Engineer: The target is a putative pre-16S rRNA nuclease from Eubacteriales, possibly a single domain of it, and the binder is a 71-residue minibinder.

Target sequence: MKIMSVDYGDRRTGIALSDIRGILASPLTVIKESYQPKLAKEIVSLAVDNDVKTVVIGLPRNMDGSYGYRCDECKSLGEAISNINAELNICFEDERLTTVIAHNVLSENNVRGKKRKDTVDAVSAVMILQSYLDKNK

Starting binder, the first parent sequence: QESEREREERRERRERYLELFEAFTEIGDDFEERRERGELPDLSPEEDEAVMRQFRRMRELMLRRYLALLR

Predicted starting complex, target first:
Amino acid sequence: MKIMSVDYGDRRTGIALSDIRGILASPLTVIKESYQPKLAKEIVSLAVDNDVKTVVIGLPRNMDGSYGYRCDECKSLGEAISNINAELNICFEDERLTTVIAHNVLSENNVRGKKRKDTVDAVSAVMILQSYLDKNK
Amino acid sequence: QESEREREERRERRERYLELFEAFTEIGDDFEERRERGELPDLSPEEDEAVMRQFRRMRELMLRRYLALLR
């Protein structure tokens, strides 16, 4: 069974997928949806289509252990996914601000970023998933 | 033997890994430049190093995946 990661954002949510062995993460897509119930349905659809049993949602935590202000929204997304498909195992992975930094560098007026593609937009989701996979070997 | 479709799919995966390697390289370079200019959020030295370590690690991983698919 494959493992999926979710980098939940206000307007854009990055999705990454593991290989069948659970060793290597790669980008899957970026979902452009800000309405959480619809986002959750799209995530469940992707999970079913890709034979996913575990969904890893990134939690924006600071180095001092405090939660970022979006942690409650990430937990709410996890609950929404479970309500649609209770067979999906929902896990959370500590981001340590790396996802926030990547979004700021990738998404804003970065001149070097003009050549970027949807694959680059999913970079944060790849970072989340690879961290999870390495811890759970 | 590998079919033409399977060969094309492997080529596409290989190209994706190379693209990701370049993206992680560019992101890491941009982050370091901004840090040197003081243009980043207030991060502790430990947080700065953790971010840079993650970018370097992901870059290395994408390169290894690319090389593993090279003919």

Every structure here, and every effect on binding, is computed from predicted complexes and scored at the interface, not measured. The first mutant is D30A + R57H. In helix 1, D30 touches the target's V105 and forms a salt bridge with its R112; in helix 2, R57 pairs with the target's D134. What happens when both charges go?

Analyst: Computed binding stays about level, so the parent sequence stands. The mutant's predicted placement is too uncertain to read new contacts from. Perhaps these two surface salt bridges add little, but the contacts can't confirm it.

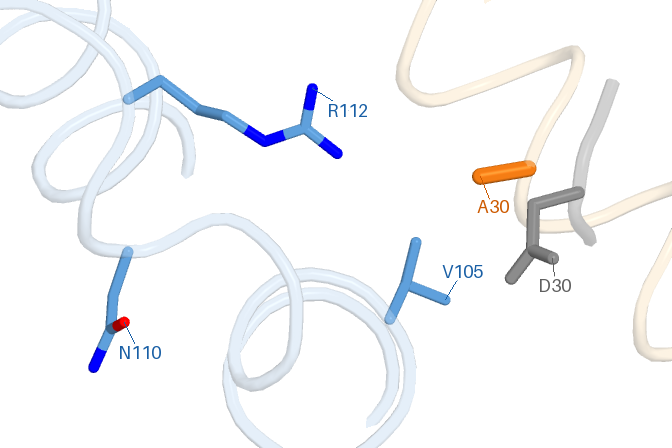
D30A, with the old side chain in gray, the new one in orange and the target's V105, N110 and R112 in blue. Here and below, any dashes link polar atoms that lie close in one sampled model; only those that persist from model to model count as bonds in the text.

Engineer: Next is L20R + F55E. L20, in helix 1, sits against the target's P27 and T119, while F55, in helix 2, only grazes M127. Both swaps put a charge where there was a greasy side chain.

Analyst: Computed binding goes down, and the swaps are dropped. Again the placement is too unsure to show what R20 and E55 touch. A likely reason is that charged side chains are costly to bury against greasy neighbors, though the two effects can't be separated.

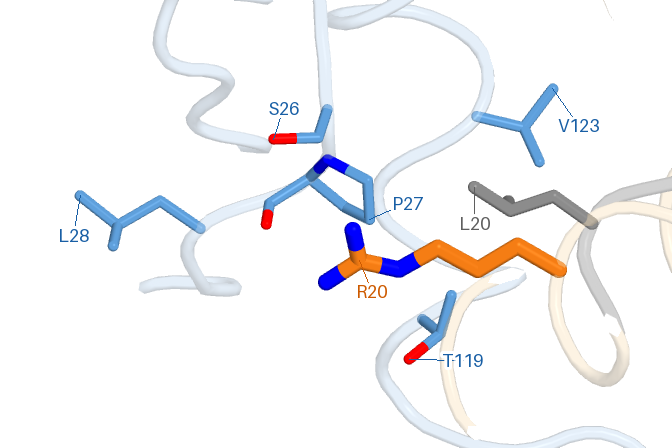
L20R laid onto the earlier design's pose, with the target's P27, T119 and V123 among the residues drawn.

Engineer: E49D is a single swap in helix 2. E49 has no steady contact with the target, and the charge is kept.

Analyst: Computed binding is essentially unchanged, and E49 stays. D49 has no steady contact either, which fits a position that plays no direct part in the interface.

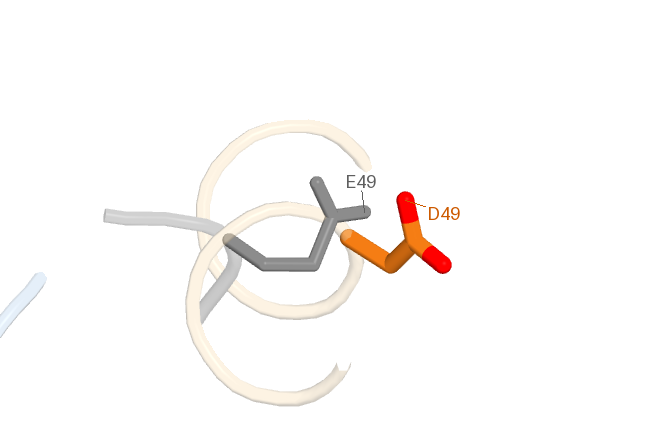
E49D, with no target residue close enough to be drawn.

Engineer: Now A50D + M62Y, both in helix 2. A50 just brushes the target's R96, and M62 lightly touches A25 and V126.

Analyst: Computed binding goes up by a large margin, so D50 and Y62 join the parent sequence. D50 forms a salt bridge with R96. Y62 lies against L24 and V126, and its side chain hydrogen-bonds to the backbone of A25. Tyrosine probably suits this spot because it offers both an aromatic face and a polar group, but the pair was tried together, so the gain can't be divided.

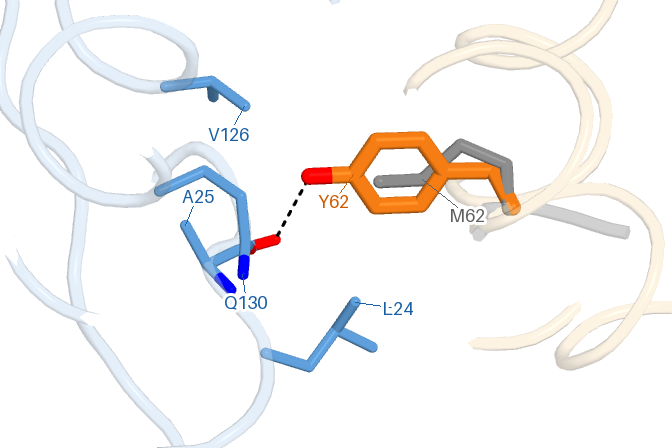
M62Y, with the target's L24, A25, V126 and Q130.

Engineer: Y17T + V51N comes next. Y17, in helix 1, covers the target's L24; V51, in helix 2, nestles against L97 and I101.

Analyst: Computed binding goes down, and the parent sequence is kept. T17 loses its steady contact, and N51 now meets T98 instead of L97 and I101. The mutant probably gives up greasy contact on both helices, with no way to say which loss weighs more.

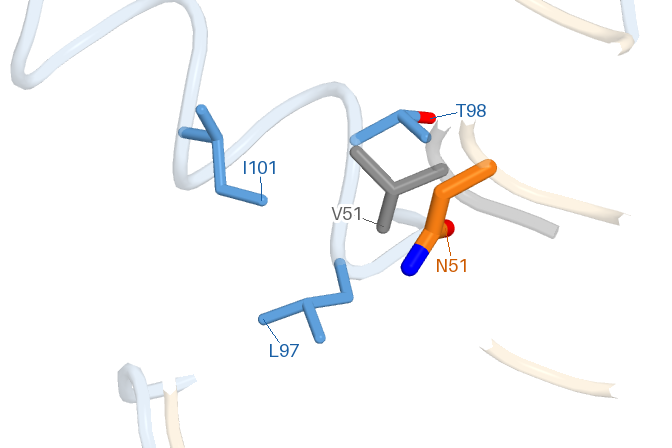
V51N, with the target's L97, T98 and I101.

Engineer: D50V + F55T tests one of the newer residues. D50 holds its salt bridge with R96, and F55, also in helix 2, now rests on the target's T98 and I101.

Analyst: Down again in computed binding, so neither swap is carried forward. V50 turns to L97, and T55 has no steady contact. E47 picks up a salt bridge with R96, yet that doesn't make up the difference. Threonine is probably too small to replace phenylalanine here, though V50 may share the blame.

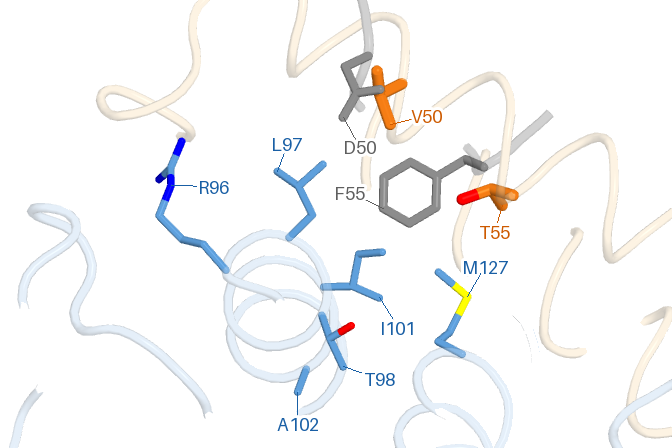
D50V and F55T, with R96, L97, T98 and I101 among the target residues drawn.

Engineer: A23I stands alone, in helix 1. A23 makes only slight contact with the target's V120.

Analyst: Computed binding goes up, and I23 enters the parent sequence. It reaches R116 and T119 as the whole pose shifts. E47 gains a salt bridge with R96, while E19 loses the one it had with K117. Isoleucine's larger greasy surface probably fills space that alanine left open.

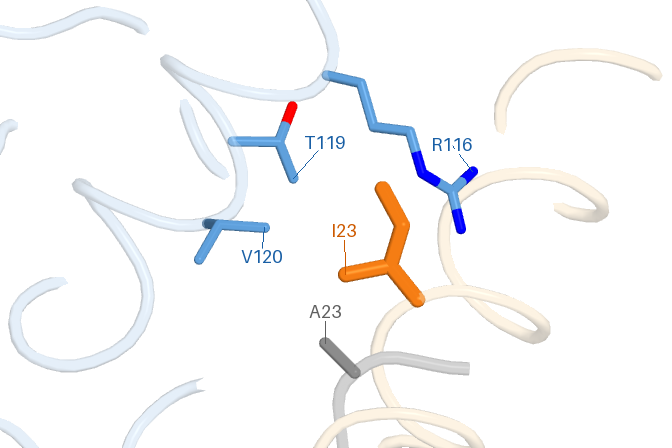
A23I, with the target's R116, T119 and V120.

Engineer: In helix 2, E47D + Y62H. E47 bridges to R96 and touches L97; Y62 covers L24 and hydrogen-bonds to the backbone of A25.

Analyst: Computed binding drops, and both swaps are left out. D47 keeps L97 but loses the bridge to R96, and H62 only skims L24 and A25. Aspartate's shorter side chain and histidine's smaller ring may both fall short, but the mutant doesn't tell them apart.

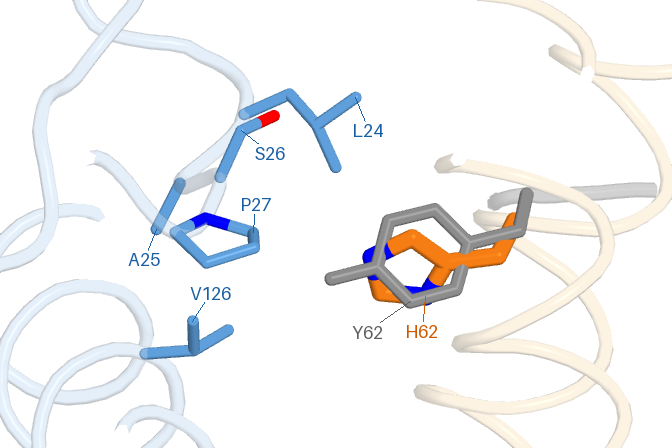
Y62H, with the target's L24, A25, S26, P27 and V126.

Engineer: D30P + Y62L returns to two familiar positions. D30 now lightly touches V105, and Y62 has the contacts just described.

Analyst: Computed binding falls sharply, and the parent sequence stays. No placement is reliable enough to read contacts from. Proline tends to break helices, and leucine can't make tyrosine's hydrogen bond; either could be behind the fall.

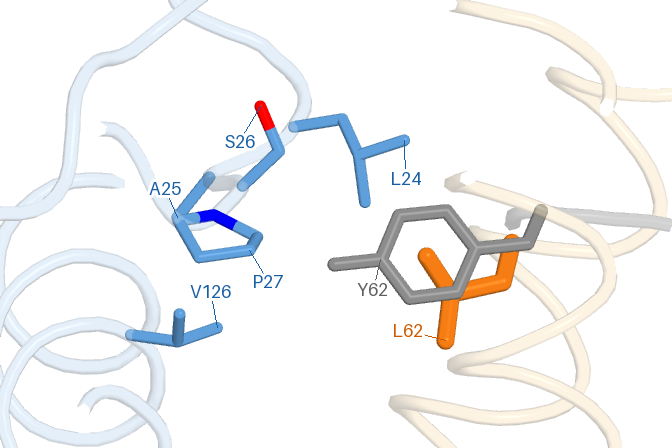
Y62L, with the target's L24, A25, S26, P27 and V126.

Engineer: F24Y is a single swap in helix 1, adding one hydroxyl. F24 packs between the target's V123 and V126.

Analyst: Computed binding goes down, and F24 is retained. Y24 keeps V123 but loses V126, and nearby I27 loses V105. The likely cause is a polar hydroxyl placed in greasy surroundings.

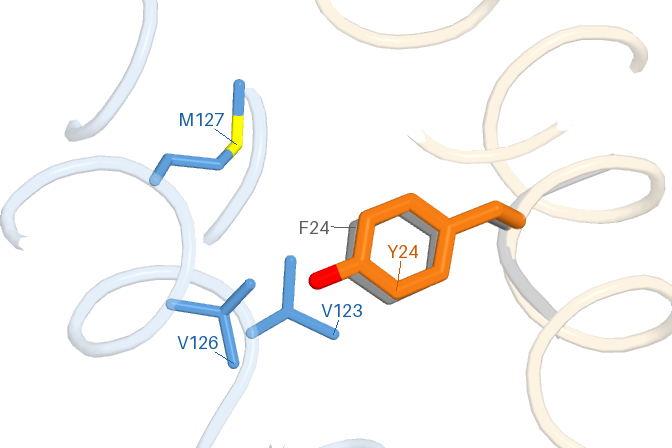
F24Y, with the target's V123, V126 and M127.

Engineer: D30W + E47Y puts a large aromatic residue on each helix. D30 lightly touches V105; E47 bridges to R96 and meets L97.

Analyst: It lowers computed binding, so both are discarded. W30 does settle on V105, and Y47 keeps L97, but the salt bridge to R96 is gone. The pose shifts too, and E26 loses its salt bridge with R116. Lost charge pairing probably outweighs the added bulk.

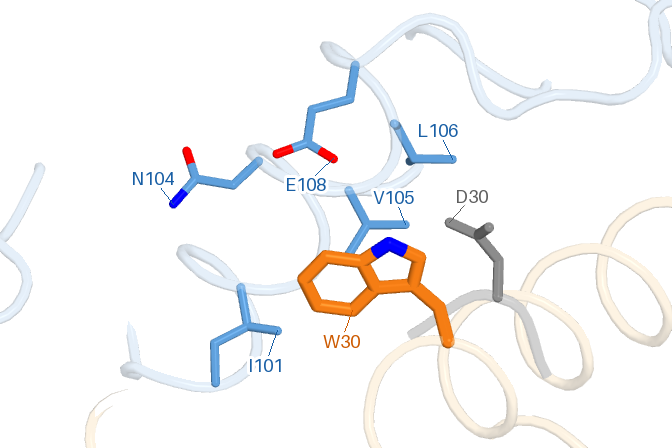
D30W, with I101, V105 and L106 among the target residues drawn.

Engineer: L40I + L43K moves to the loop between the helices, where L40 touches the target's N104 and L43 touches V100.

Analyst: Computed binding goes down, and the loop stays as it was. I40 has no steady contact, and K43 merely grazes M63. Lysine's charge is a poor replacement for leucine against V100, which may explain part of the loss.

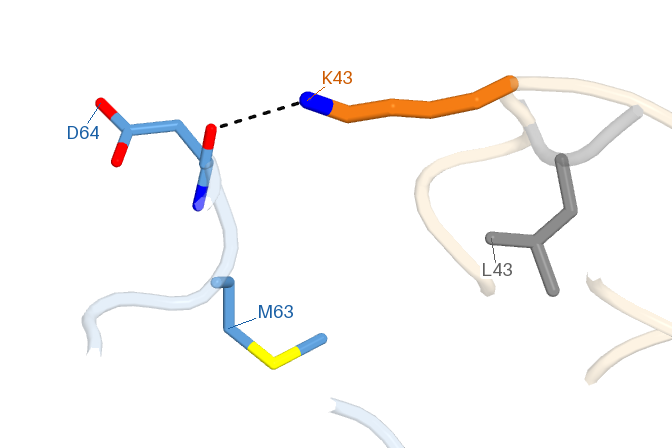
L43K, the old binder laid onto the new pose, with the target's M63 and D64.

Engineer: In helix 1, E26M + F31V. E26 has a salt bridge with R116, while F31 has no steady contact in this pose.

Analyst: Computed binding holds about even, so the parent sequence is unchanged. M26 touches nothing steadily, and V31 only skims I101 and V105. E19 gains contact with K115 and a hydrogen bond to T119, which may offset the lost bridge.

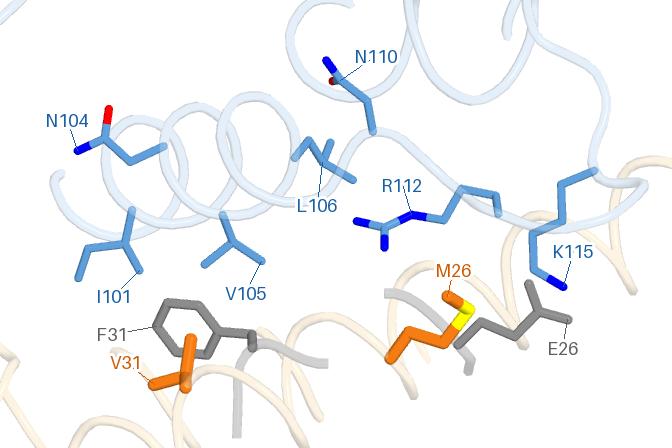
E26M and F31V, with I101, V105, R112 and K115 among the target residues drawn.

Engineer: R16T + R65Y removes one arginine from each helix. R16 hydrogen-bonds to T119; R65 pairs with the target's D19 and lies along L24.

Analyst: Computed binding goes up, and T16 and Y65 are carried forward. T16 rests on P27, and Y65 stays on L24. The pose shifts, with E19 hydrogen-bonding to T119 and E22 forming a salt bridge with K115. Removing positive charge near a lysine- and arginine-rich patch may help, but the two swaps aren't separated.

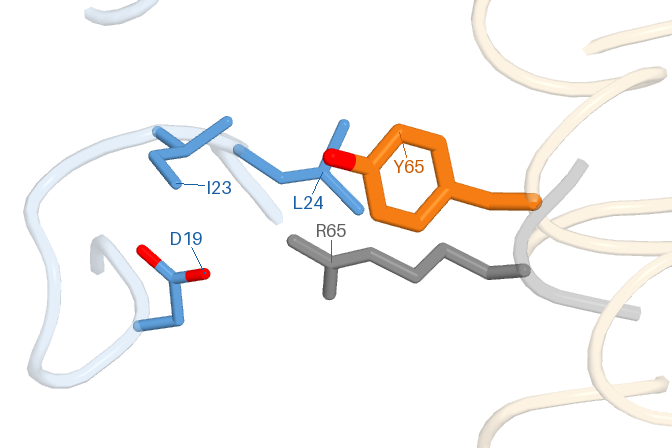
R65Y, with the target's D19, I23 and L24.

Engineer: Y17I + Y62Q replaces two tyrosines. Y17 sits on L24; Y62 touches L24 and V126 and hydrogen-bonds to the backbone of A25.

Analyst: Computed binding falls steeply, and both tyrosines stay. The placement is too uncertain to show new contacts. The mutant loses two aromatic rings at once, a plausible cause that can't be pinned on either one.

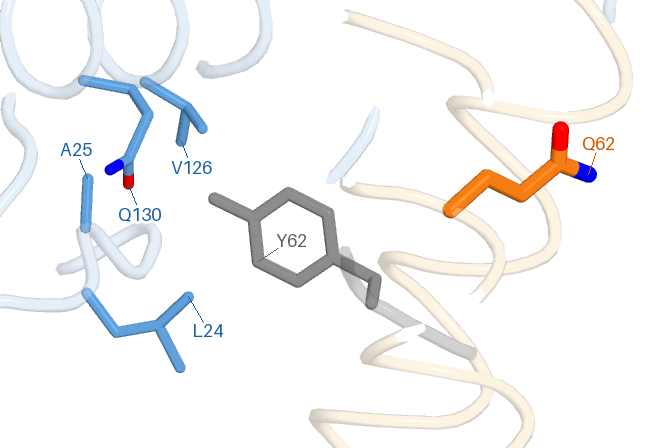
Y62Q laid onto the earlier design's pose, with the target's L24, A25, V126 and Q130.

Engineer: E19F + Y65N trades a charge for a ring in helix 1 and a ring for an amide in helix 2. E19 hydrogen-bonds to T119 and to the backbone of R116; Y65 lies on L24.

Analyst: There is little change in computed binding, so neither swap is adopted. F19 spreads over R116, T119 and V120, and N65 still meets L24, but E22 loses its salt bridge with K115. The new greasy contact and the lost polar ones probably cancel out.

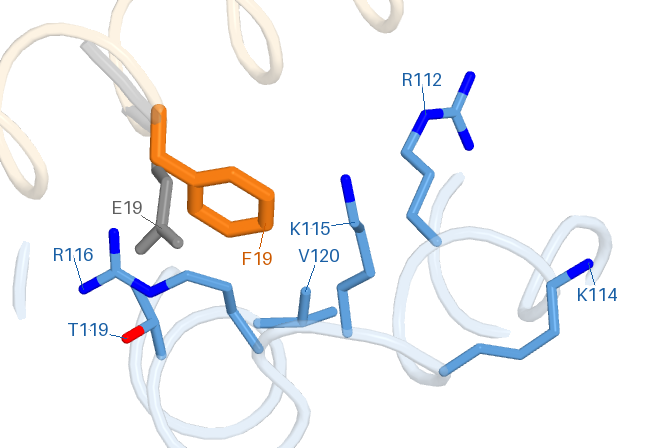
E19F, with K115, R116, T119 and V120 among the target residues drawn.

Engineer: L20Y + E22L, both in helix 1. L20 touches T119, and E22 has its salt bridge with K115.

Analyst: Computed binding goes down, and the parent sequence holds. Y20 actually gains contacts, with P27, T119, V123 and V126, plus a hydrogen bond to the backbone of T119. L22 has none that are steady. Losing the negative charge facing K115 may be what costs, though Y20 isn't cleared.

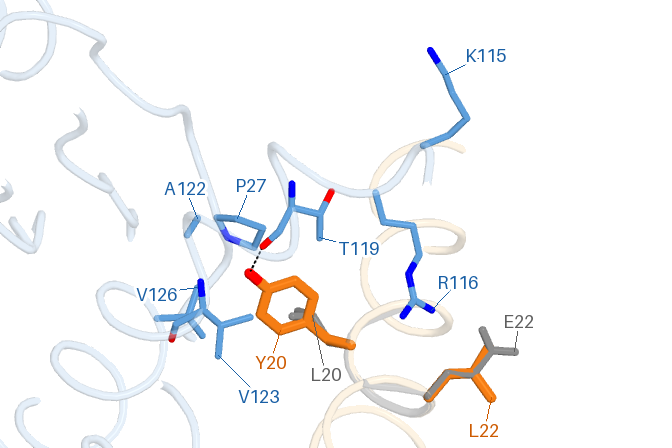
L20Y and E22L, with P27, K115, T119 and V123 among the target residues drawn.

Engineer: F24A + F31L trims two phenylalanines in helix 1. F24 packs against V123 and M127, and F31 against I101.

Analyst: Down once more in computed binding, so both phenylalanines remain. A24 has no steady contact, whereas L31 keeps I101. Alanine is probably too small to fill the place of F24, although F31L can't be ruled out as a contributor.

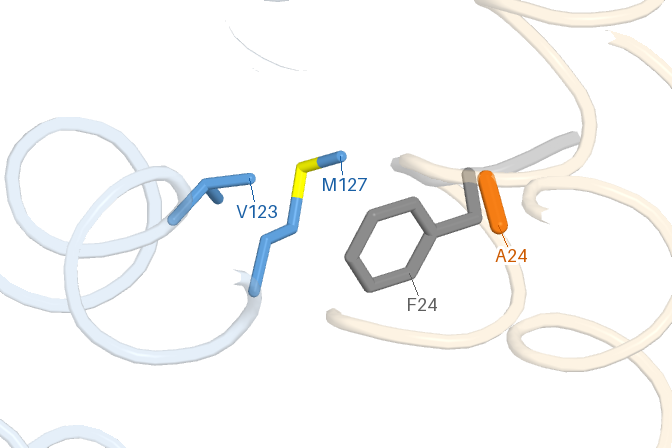
F24A, with the target's V123 and M127.

Engineer: D50N, alone in helix 2, takes the charge off the residue that bridges to R96.

Analyst: Computed binding hardly moves, and D50 stays. N50 only skims T98, and Q54 loses its contact with R96. The contacts don't explain why this costs nothing; perhaps the bridge contributes little to the prediction.

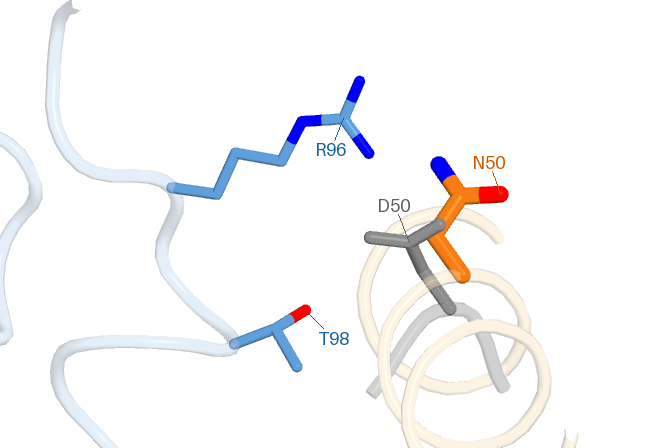
D50N, with the target's R96 and T98.

Engineer: Which sequence stands at the end, then?

Analyst: The parent sequence carrying R16T, A23I, A50D, M62Y and R65Y. Its computed binding is far above that of the starting design, and its predicted interface is confident.

Final binder: QESEREREERRERRETYLELFEIFTEIGDDFEERRERGELPDLSPEEDEDVMRQFRRMRELYLRYYLALLR

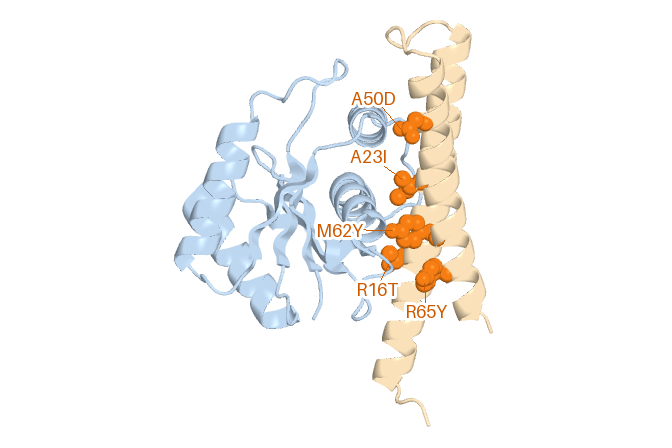
The whole final complex, with the target in pale blue, the binder in pale orange and the side chains that differ from the start as orange spheres.

Engineer: What does this target want from a binder?

Analyst: The predictions favor two helices with greasy faces and selected polar contacts. In helix 1, position 23 wants a bulky greasy side chain near T119 and V120; A23I shows this on its own. Position 24 wants phenylalanine against V123 and M127, since even an added hydroxyl lowers computed binding.

In helix 2, position 62 favors tyrosine, over L24 and V126 and bonded to the backbone of A25. Histidine, leucine and glutamine all came with losses there, though always beside a second swap. With the same doubt, keep Y17 on L24, V51 on L97 and I101, and F55 on T98 and I101, and avoid small or polar replacements.

Negative side chains suit the target's basic patch, as with E22 near K115, but not every salt bridge matters: D50N costs nothing by itself. Position 49 tolerates aspartate, and position 65 tolerates asparagine when F19 is present. Avoid proline at position 30, and be wary of charge at positions 20, 43 and 55, where the evidence comes only from paired swaps.